# Side-chain swaps in a minibinder against a TusA family protein

The target is a TusA family sulfurtransferase from Poseidonia, possibly a single domain of the full protein. Its binding site consists of a loop and neighbouring helices, with a hydrophobic patch bordered by charged side chains.

Target sequence: MAEKKSEVKATHRLDVLGFYCPVPVVKTRQTLHKLTNGDVLEVLADDPETLHDMPLLLNRSQHQLLGIVNENGEIRFTIEVIK

Starting binder, 94 residues: SRLRRAFRRRFGGILGERLEEELDAFIDMLESPYDLLDELIRRMLLNIARRYPRELERYKDDLVRMIRRNLRSRRARRIFDKFMRDYEEVIRNQ

Co-folded model of the target and the binder:
Amino acid sequence: MAEKKSEVKATHRLDVLGFYCPVPVVKTRQTLHKLTNGDVLEVLADDPETLHDMPLLLNRSQHQLLGIVNENGEIRFTIEVIK
Amino acid sequence: SRLRRAFRRRFGGILGERLEEELDAFIDMLESPYDLLDELIRRMLLNIARRYPRELERYKDDLVRMIRRNLRSRRARRIFDKFMRDYEEVIRNQ
């Protein structure tokens, strides 16, 4: 029962550091469209608006937000592609 | 898409690289076939307007006309029109 730390390994990575809303969310949507079921996308952003916008985008999709890690001004979203 | 091509044709090279990129992304969301939350669209445009107030004031009427003429989804058009009415009221009350 040891808690399993997330060991979900990303199959793809999207770097949107330095971009402001709406670019990070839109690039994420475009990337998710190109990926295949079972891919895991890691998005690296530093626009704090993404903390609100990314869940809004994903709640209207079948994709699953597996986690958000916000450290030192960098925000990492882990998304499972479900199609 | 028709709207993105019209945008690039009318405004390409005029707005500055970052604003052009942000508006191109906003337009991509407006043409999405998915159901969009009004809140997400409103947040996107408000954030752009906050960063580029002078550029949008200069080009707003032309940009709005171009978007309305080329926006094909009636739902997206209604969302955009509602936002533009609300946005004008917020700006006027400042």

All structures and binding effects here were computed, and none has been tested experimentally. Each trial modified the incumbent, the best design up to that point, and was compared with it.

## Trial 1: S32Q

Binder loop residue S32 hydrogen-bonded to target R29. Glutamine was predicted to be neutral and was not kept. It rested against R29 without the hydrogen bond, suggesting that this bond mattered little.

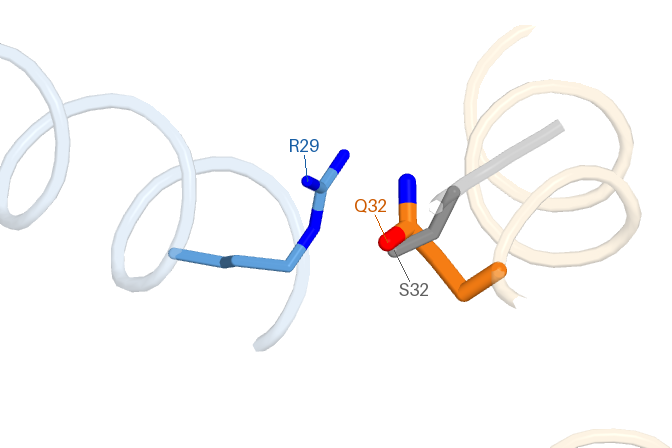
S32Q beside target R29, with the old side chain gray, the new one orange and target residues blue. In every panel, a dashed line is a polar contact in that particular model; a bond that most other predictions lack is treated as absent in the text.

## Trial 2: R51W

R51, on binder helix 3, lay against target Y20 and hydrogen-bonded to the C21 backbone. Tryptophan was predicted to be strongly deleterious. No reliable binding arrangement emerged, perhaps because a rigid ring could not reproduce arginine's reach to the backbone.

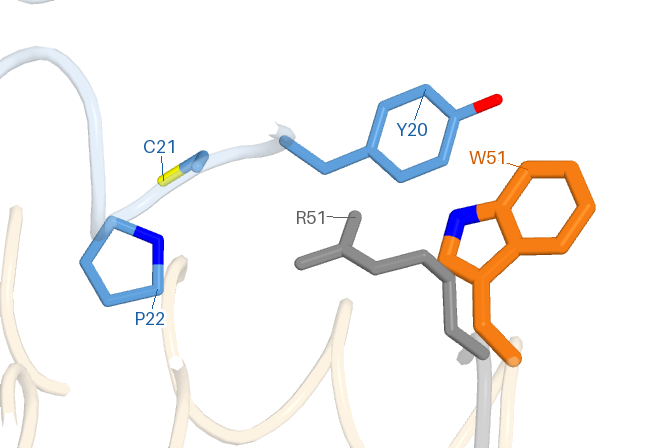
R51W with target Y20, C21 and P22.

## Trial 3: E39F

Binder E39, also on helix 3, touched target L56. Phenylalanine was expected to hurt badly. The binder could not be placed with confidence, and the original contact does not explain why.

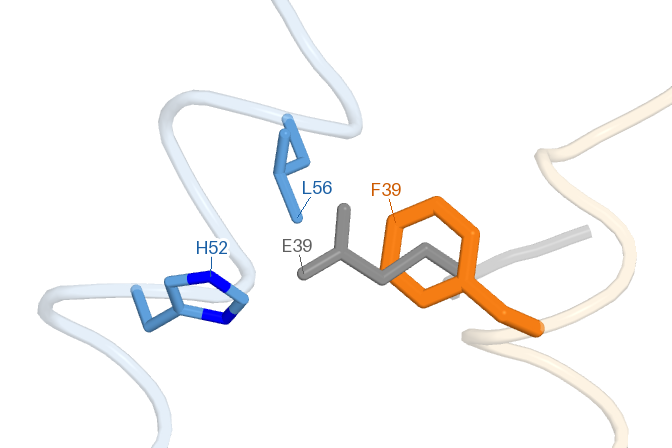
E39F near target H52 and L56.

## Trial 4: L40M and N47K

On binder helix 3, L40 sat against target D53, L56 and L57, while N47 touched C21 and E49. With both swaps, the modelled interface deteriorated. K47 added a salt bridge to E49, but M40 lost L57. Poorer hydrophobic packing may have outweighed the new charge pair, though neither swap was tested alone.

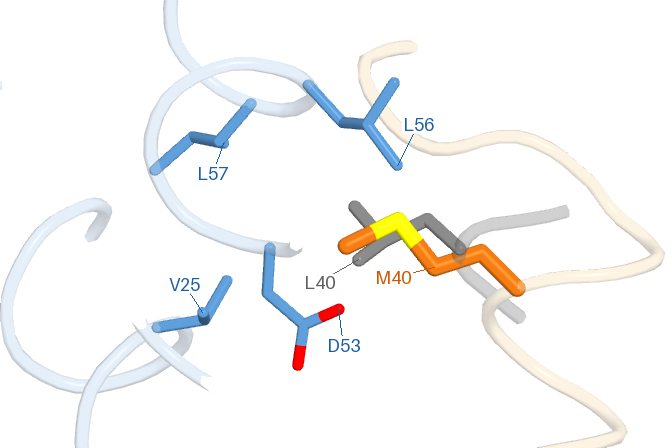
L40M among target V25, D53, L56 and L57.

## Trial 5: R43L

Binder R43, on helix 3, formed salt bridges with target E49 and D53 and leaned on H52. Leucine was predicted to be severely deleterious, leaving no dependable model of the complex. It probably left the acidic pair without a partner.

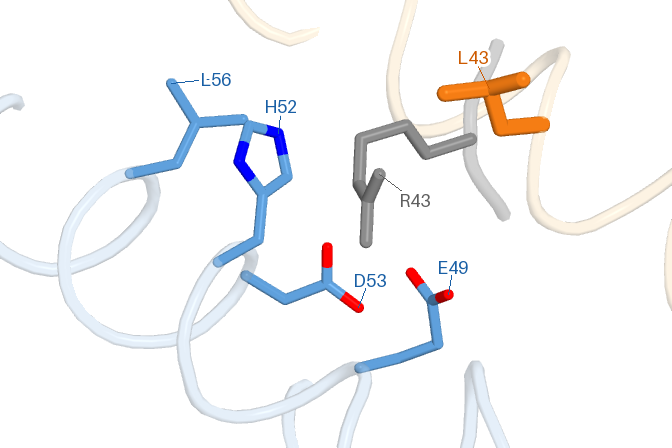
R43L with target E49, H52, D53 and L56.

## Trial 6: R43K

Lysine next replaced the same binder arginine, retaining a positive charge opposite target E49 and D53. This swap was expected to hurt greatly, and again the binder's placement was uncertain. Charge alone apparently fell short: arginine's broad guanidinium group can span neighbouring carboxylates more readily than lysine's amine.

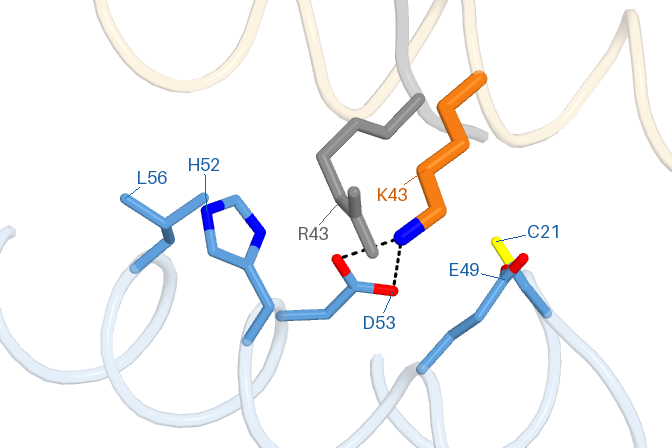
R43K with target C21, E49, H52, D53 and L56.

## Trial 7: L37E

Binder loop residue L37 rested on target R60. Glutamate was predicted to be beneficial and entered the incumbent. It retained R60 and hydrogen-bonded to N59, while binder D35 gained a salt bridge to target R29. A polar side chain likely suited this edge of the site better.

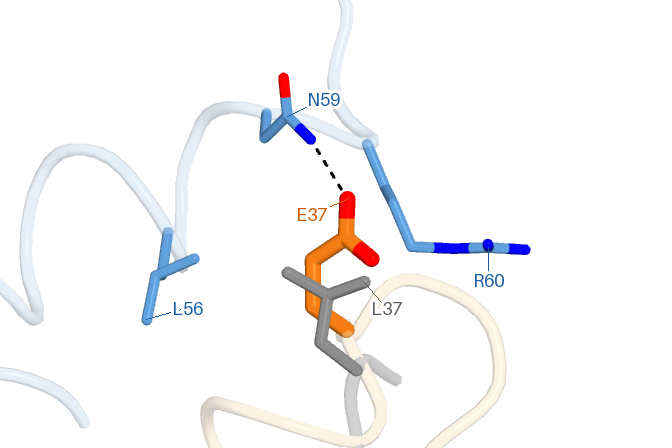
L37E near target L56, N59 and R60.

## Trial 8: M29L

M29, on binder helix 2, contacted target V26 and R29. With leucine the modelled interface deteriorated, so methionine stayed. L29 touched target P22 and V26, and binder E37 lost its hydrogen bond to N59. The branched side chain may have shifted how the binder sat.

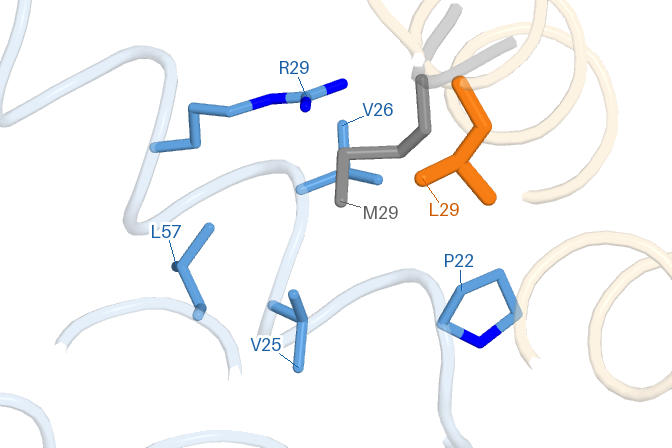
M29L among target P22, V25, V26, R29 and L57.

## Trial 9: L36V and N47S

In the incumbent, binder loop residue L36 touched target R29, and binder N47 hydrogen-bonded to E49. The paired swaps were expected to help, and both were carried forward. V36 only grazed R29 and R60, S47 met C21, and binder E37 gained a salt bridge to R60. Smaller side chains may have eased the fit, but their contributions could not be separated.

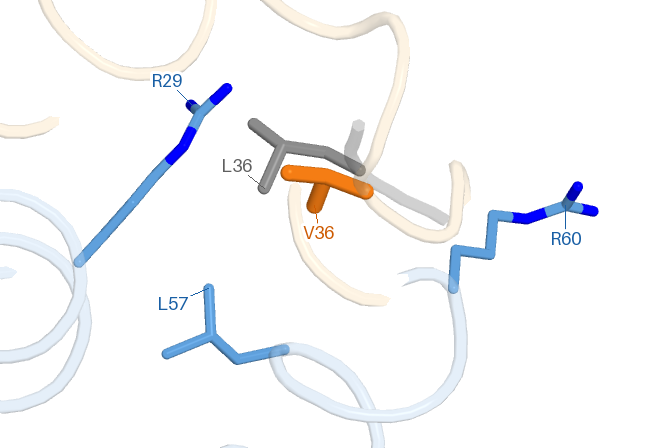
L36V near target R29, L57 and R60.

## Trial 10: I27L

I27, on binder helix 2, had no persistent contact with the target. Leucine was predicted to be beneficial and was retained. It made no lasting contact either, although binder M44 now reached target V26. The effect was presumably indirect, perhaps through leucine's greater preference for helices.

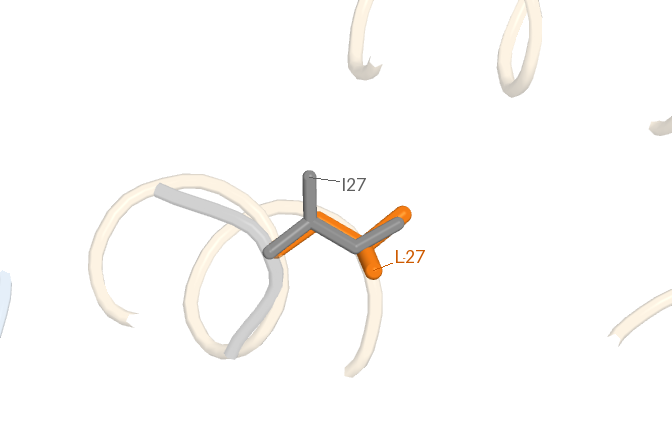
I27L, with no target residue close enough to draw.

## Trial 11: D28E

Binder D28, on helix 2, touched target V26 and hydrogen-bonded to Q30. Lengthening it to glutamate left the prediction essentially unchanged, so aspartate remained. E28 lost V26 but preserved the Q30 bond, which either acid could apparently supply.

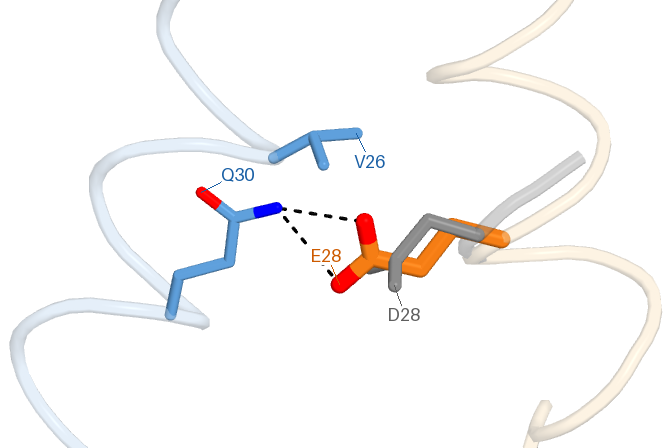
D28E beside target V26 and Q30.

## Trial 12: R50K

R50, on binder helix 3, only brushed target E49. Lysine was predicted to be neutral and was not adopted. It had no consistent target contact, as might be expected at a peripheral position.

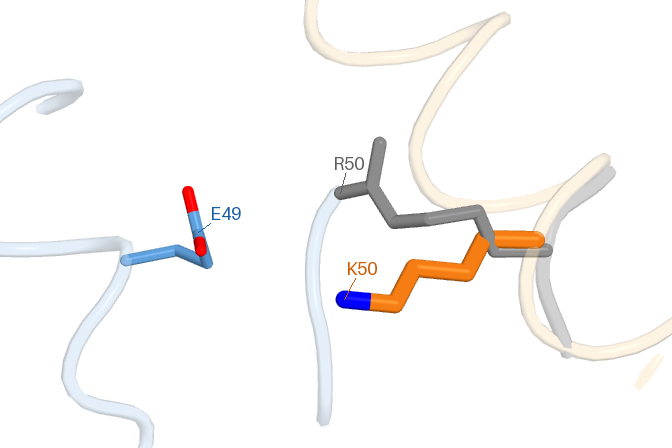
R50K near target E49.

## Trial 13: E37Q

Binder E37 touched target L56, hydrogen-bonded to N59 and formed a salt bridge with R60. Glutamine was expected neither to help nor to hurt, and the incumbent stood. Q37 bonded to the L56 backbone and lay against R60, while binder R50 gained a salt bridge to E49. Negative charge at 37 therefore seemed optional.

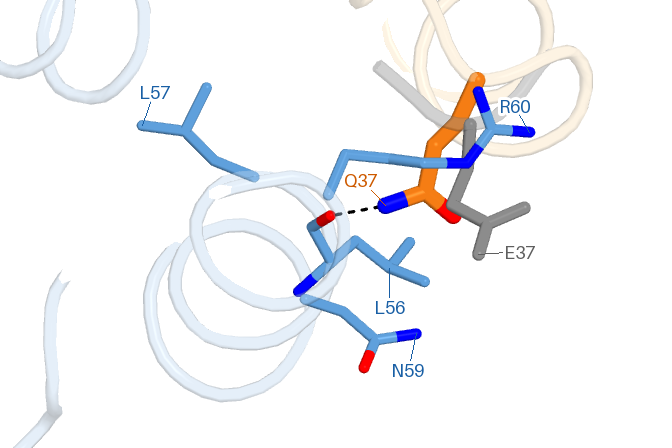
E37Q with target L56, L57, N59 and R60.

## Trial 14: F26I

F26, on binder helix 2, made only glancing contact with target P22. After the swap to isoleucine, the modelled interface deteriorated sharply. I26 packed against P22, but binder E21, A25 and D28 lost contacts with target F19, V23 and V26, respectively. The phenyl ring may have supported the helix's position.

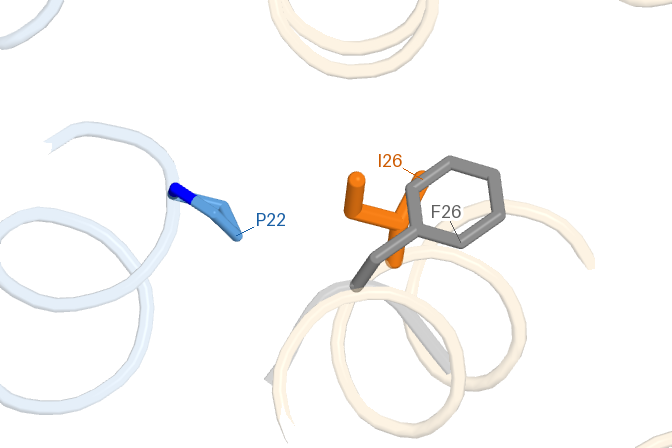
F26I beside target P22.

## Trial 15: M29Y and E37R

Binder M29 lay against target V26 and R29, while binder E37 engaged L56, N59 and R60. Together, these swaps were predicted to be neutral, and neither was kept. Y29 retained only target R29. R37 hydrogen-bonded to the L56 backbone despite sitting near the like-charged R60. Both positions may be tolerant, or opposing effects may have cancelled.

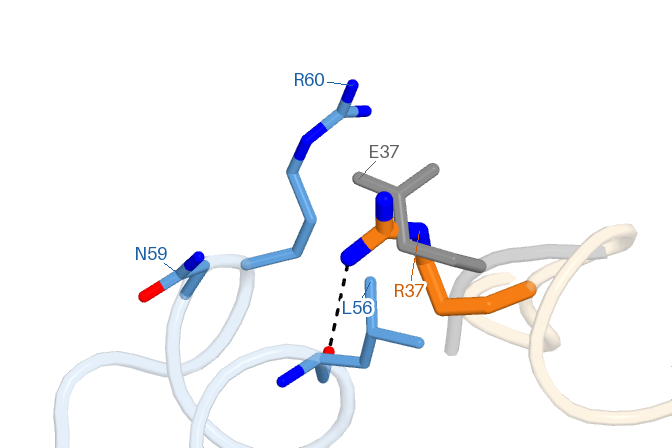
E37R near target L56, N59 and R60.

## Trial 16: M44A

M44, on binder helix 3, contacted target P22, V25 and V26. With alanine the modelled interface improved, giving a new incumbent. A44 touched only P22, but binder A25 also reached P22, D28 formed a salt bridge with target R29, and D35 hydrogen-bonded to H33. Removing bulk plausibly let the surrounding residues settle more favorably.

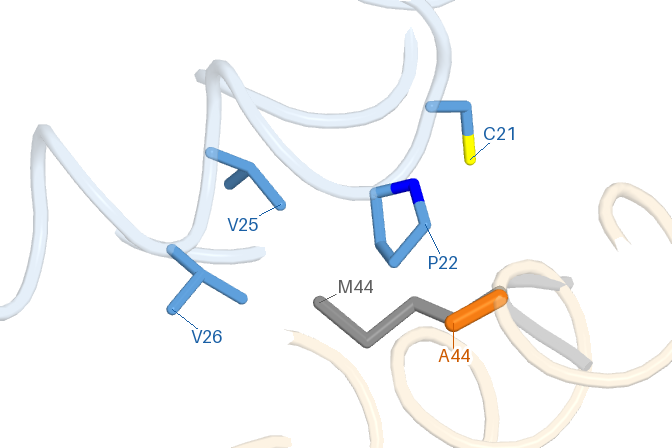
M44A with target C21, P22, V25 and V26.

## The resulting design

The best design carried I27L, L36V, L37E, M44A and N47S. It was predicted to be far better than the start, with a confidently modelled interface.

Final sequence: SRLRRAFRRRFGGILGERLEEELDAFLDMLESPYDVEDELIRRALLSIARRYPRELERYKDDLVRMIRRNLRSRRARRIFDKFMRDYEEVIRNQ

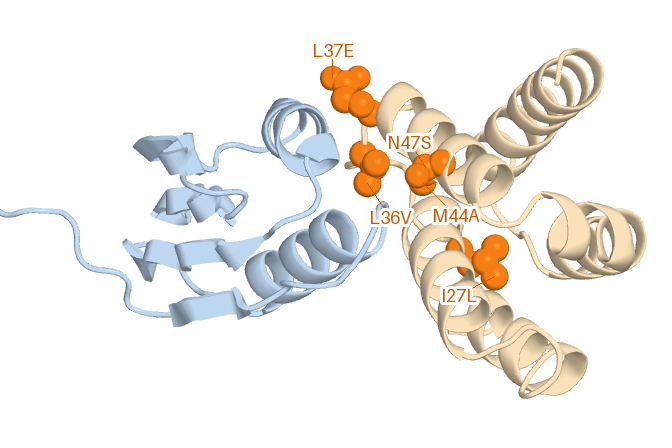
The final complex, with the target pale blue, the binder pale orange and side chains that differ from the start as orange spheres.

## What this target wants from a binder

The predictions favored arginine at binder 43, bridging target E49 and D53, and at 51, reaching Y20 and the C21 backbone. Hydrophobic contact came from binder L40 against target V25, L56 and L57, and from binder A25, M29 and I48 around target P22, V23 and V26. Alanine was preferred to methionine at 44, and the smaller V36 and S47 were favored as a pair.

At the edges, the models favored a polar residue at binder 37, with no clear need for negative charge, and accepted either acid at 28, facing target Q30. Binder 32 and 50 tolerated the swaps tried. Behind the interface, F26 and L27 were preferred despite little direct contact.

The predictions argued most strongly against leucine or even lysine at binder 43, aromatic replacements at 39 and 51, and isoleucine at 26. They also disfavored leucine at 29 and the combination of L40M with N47K.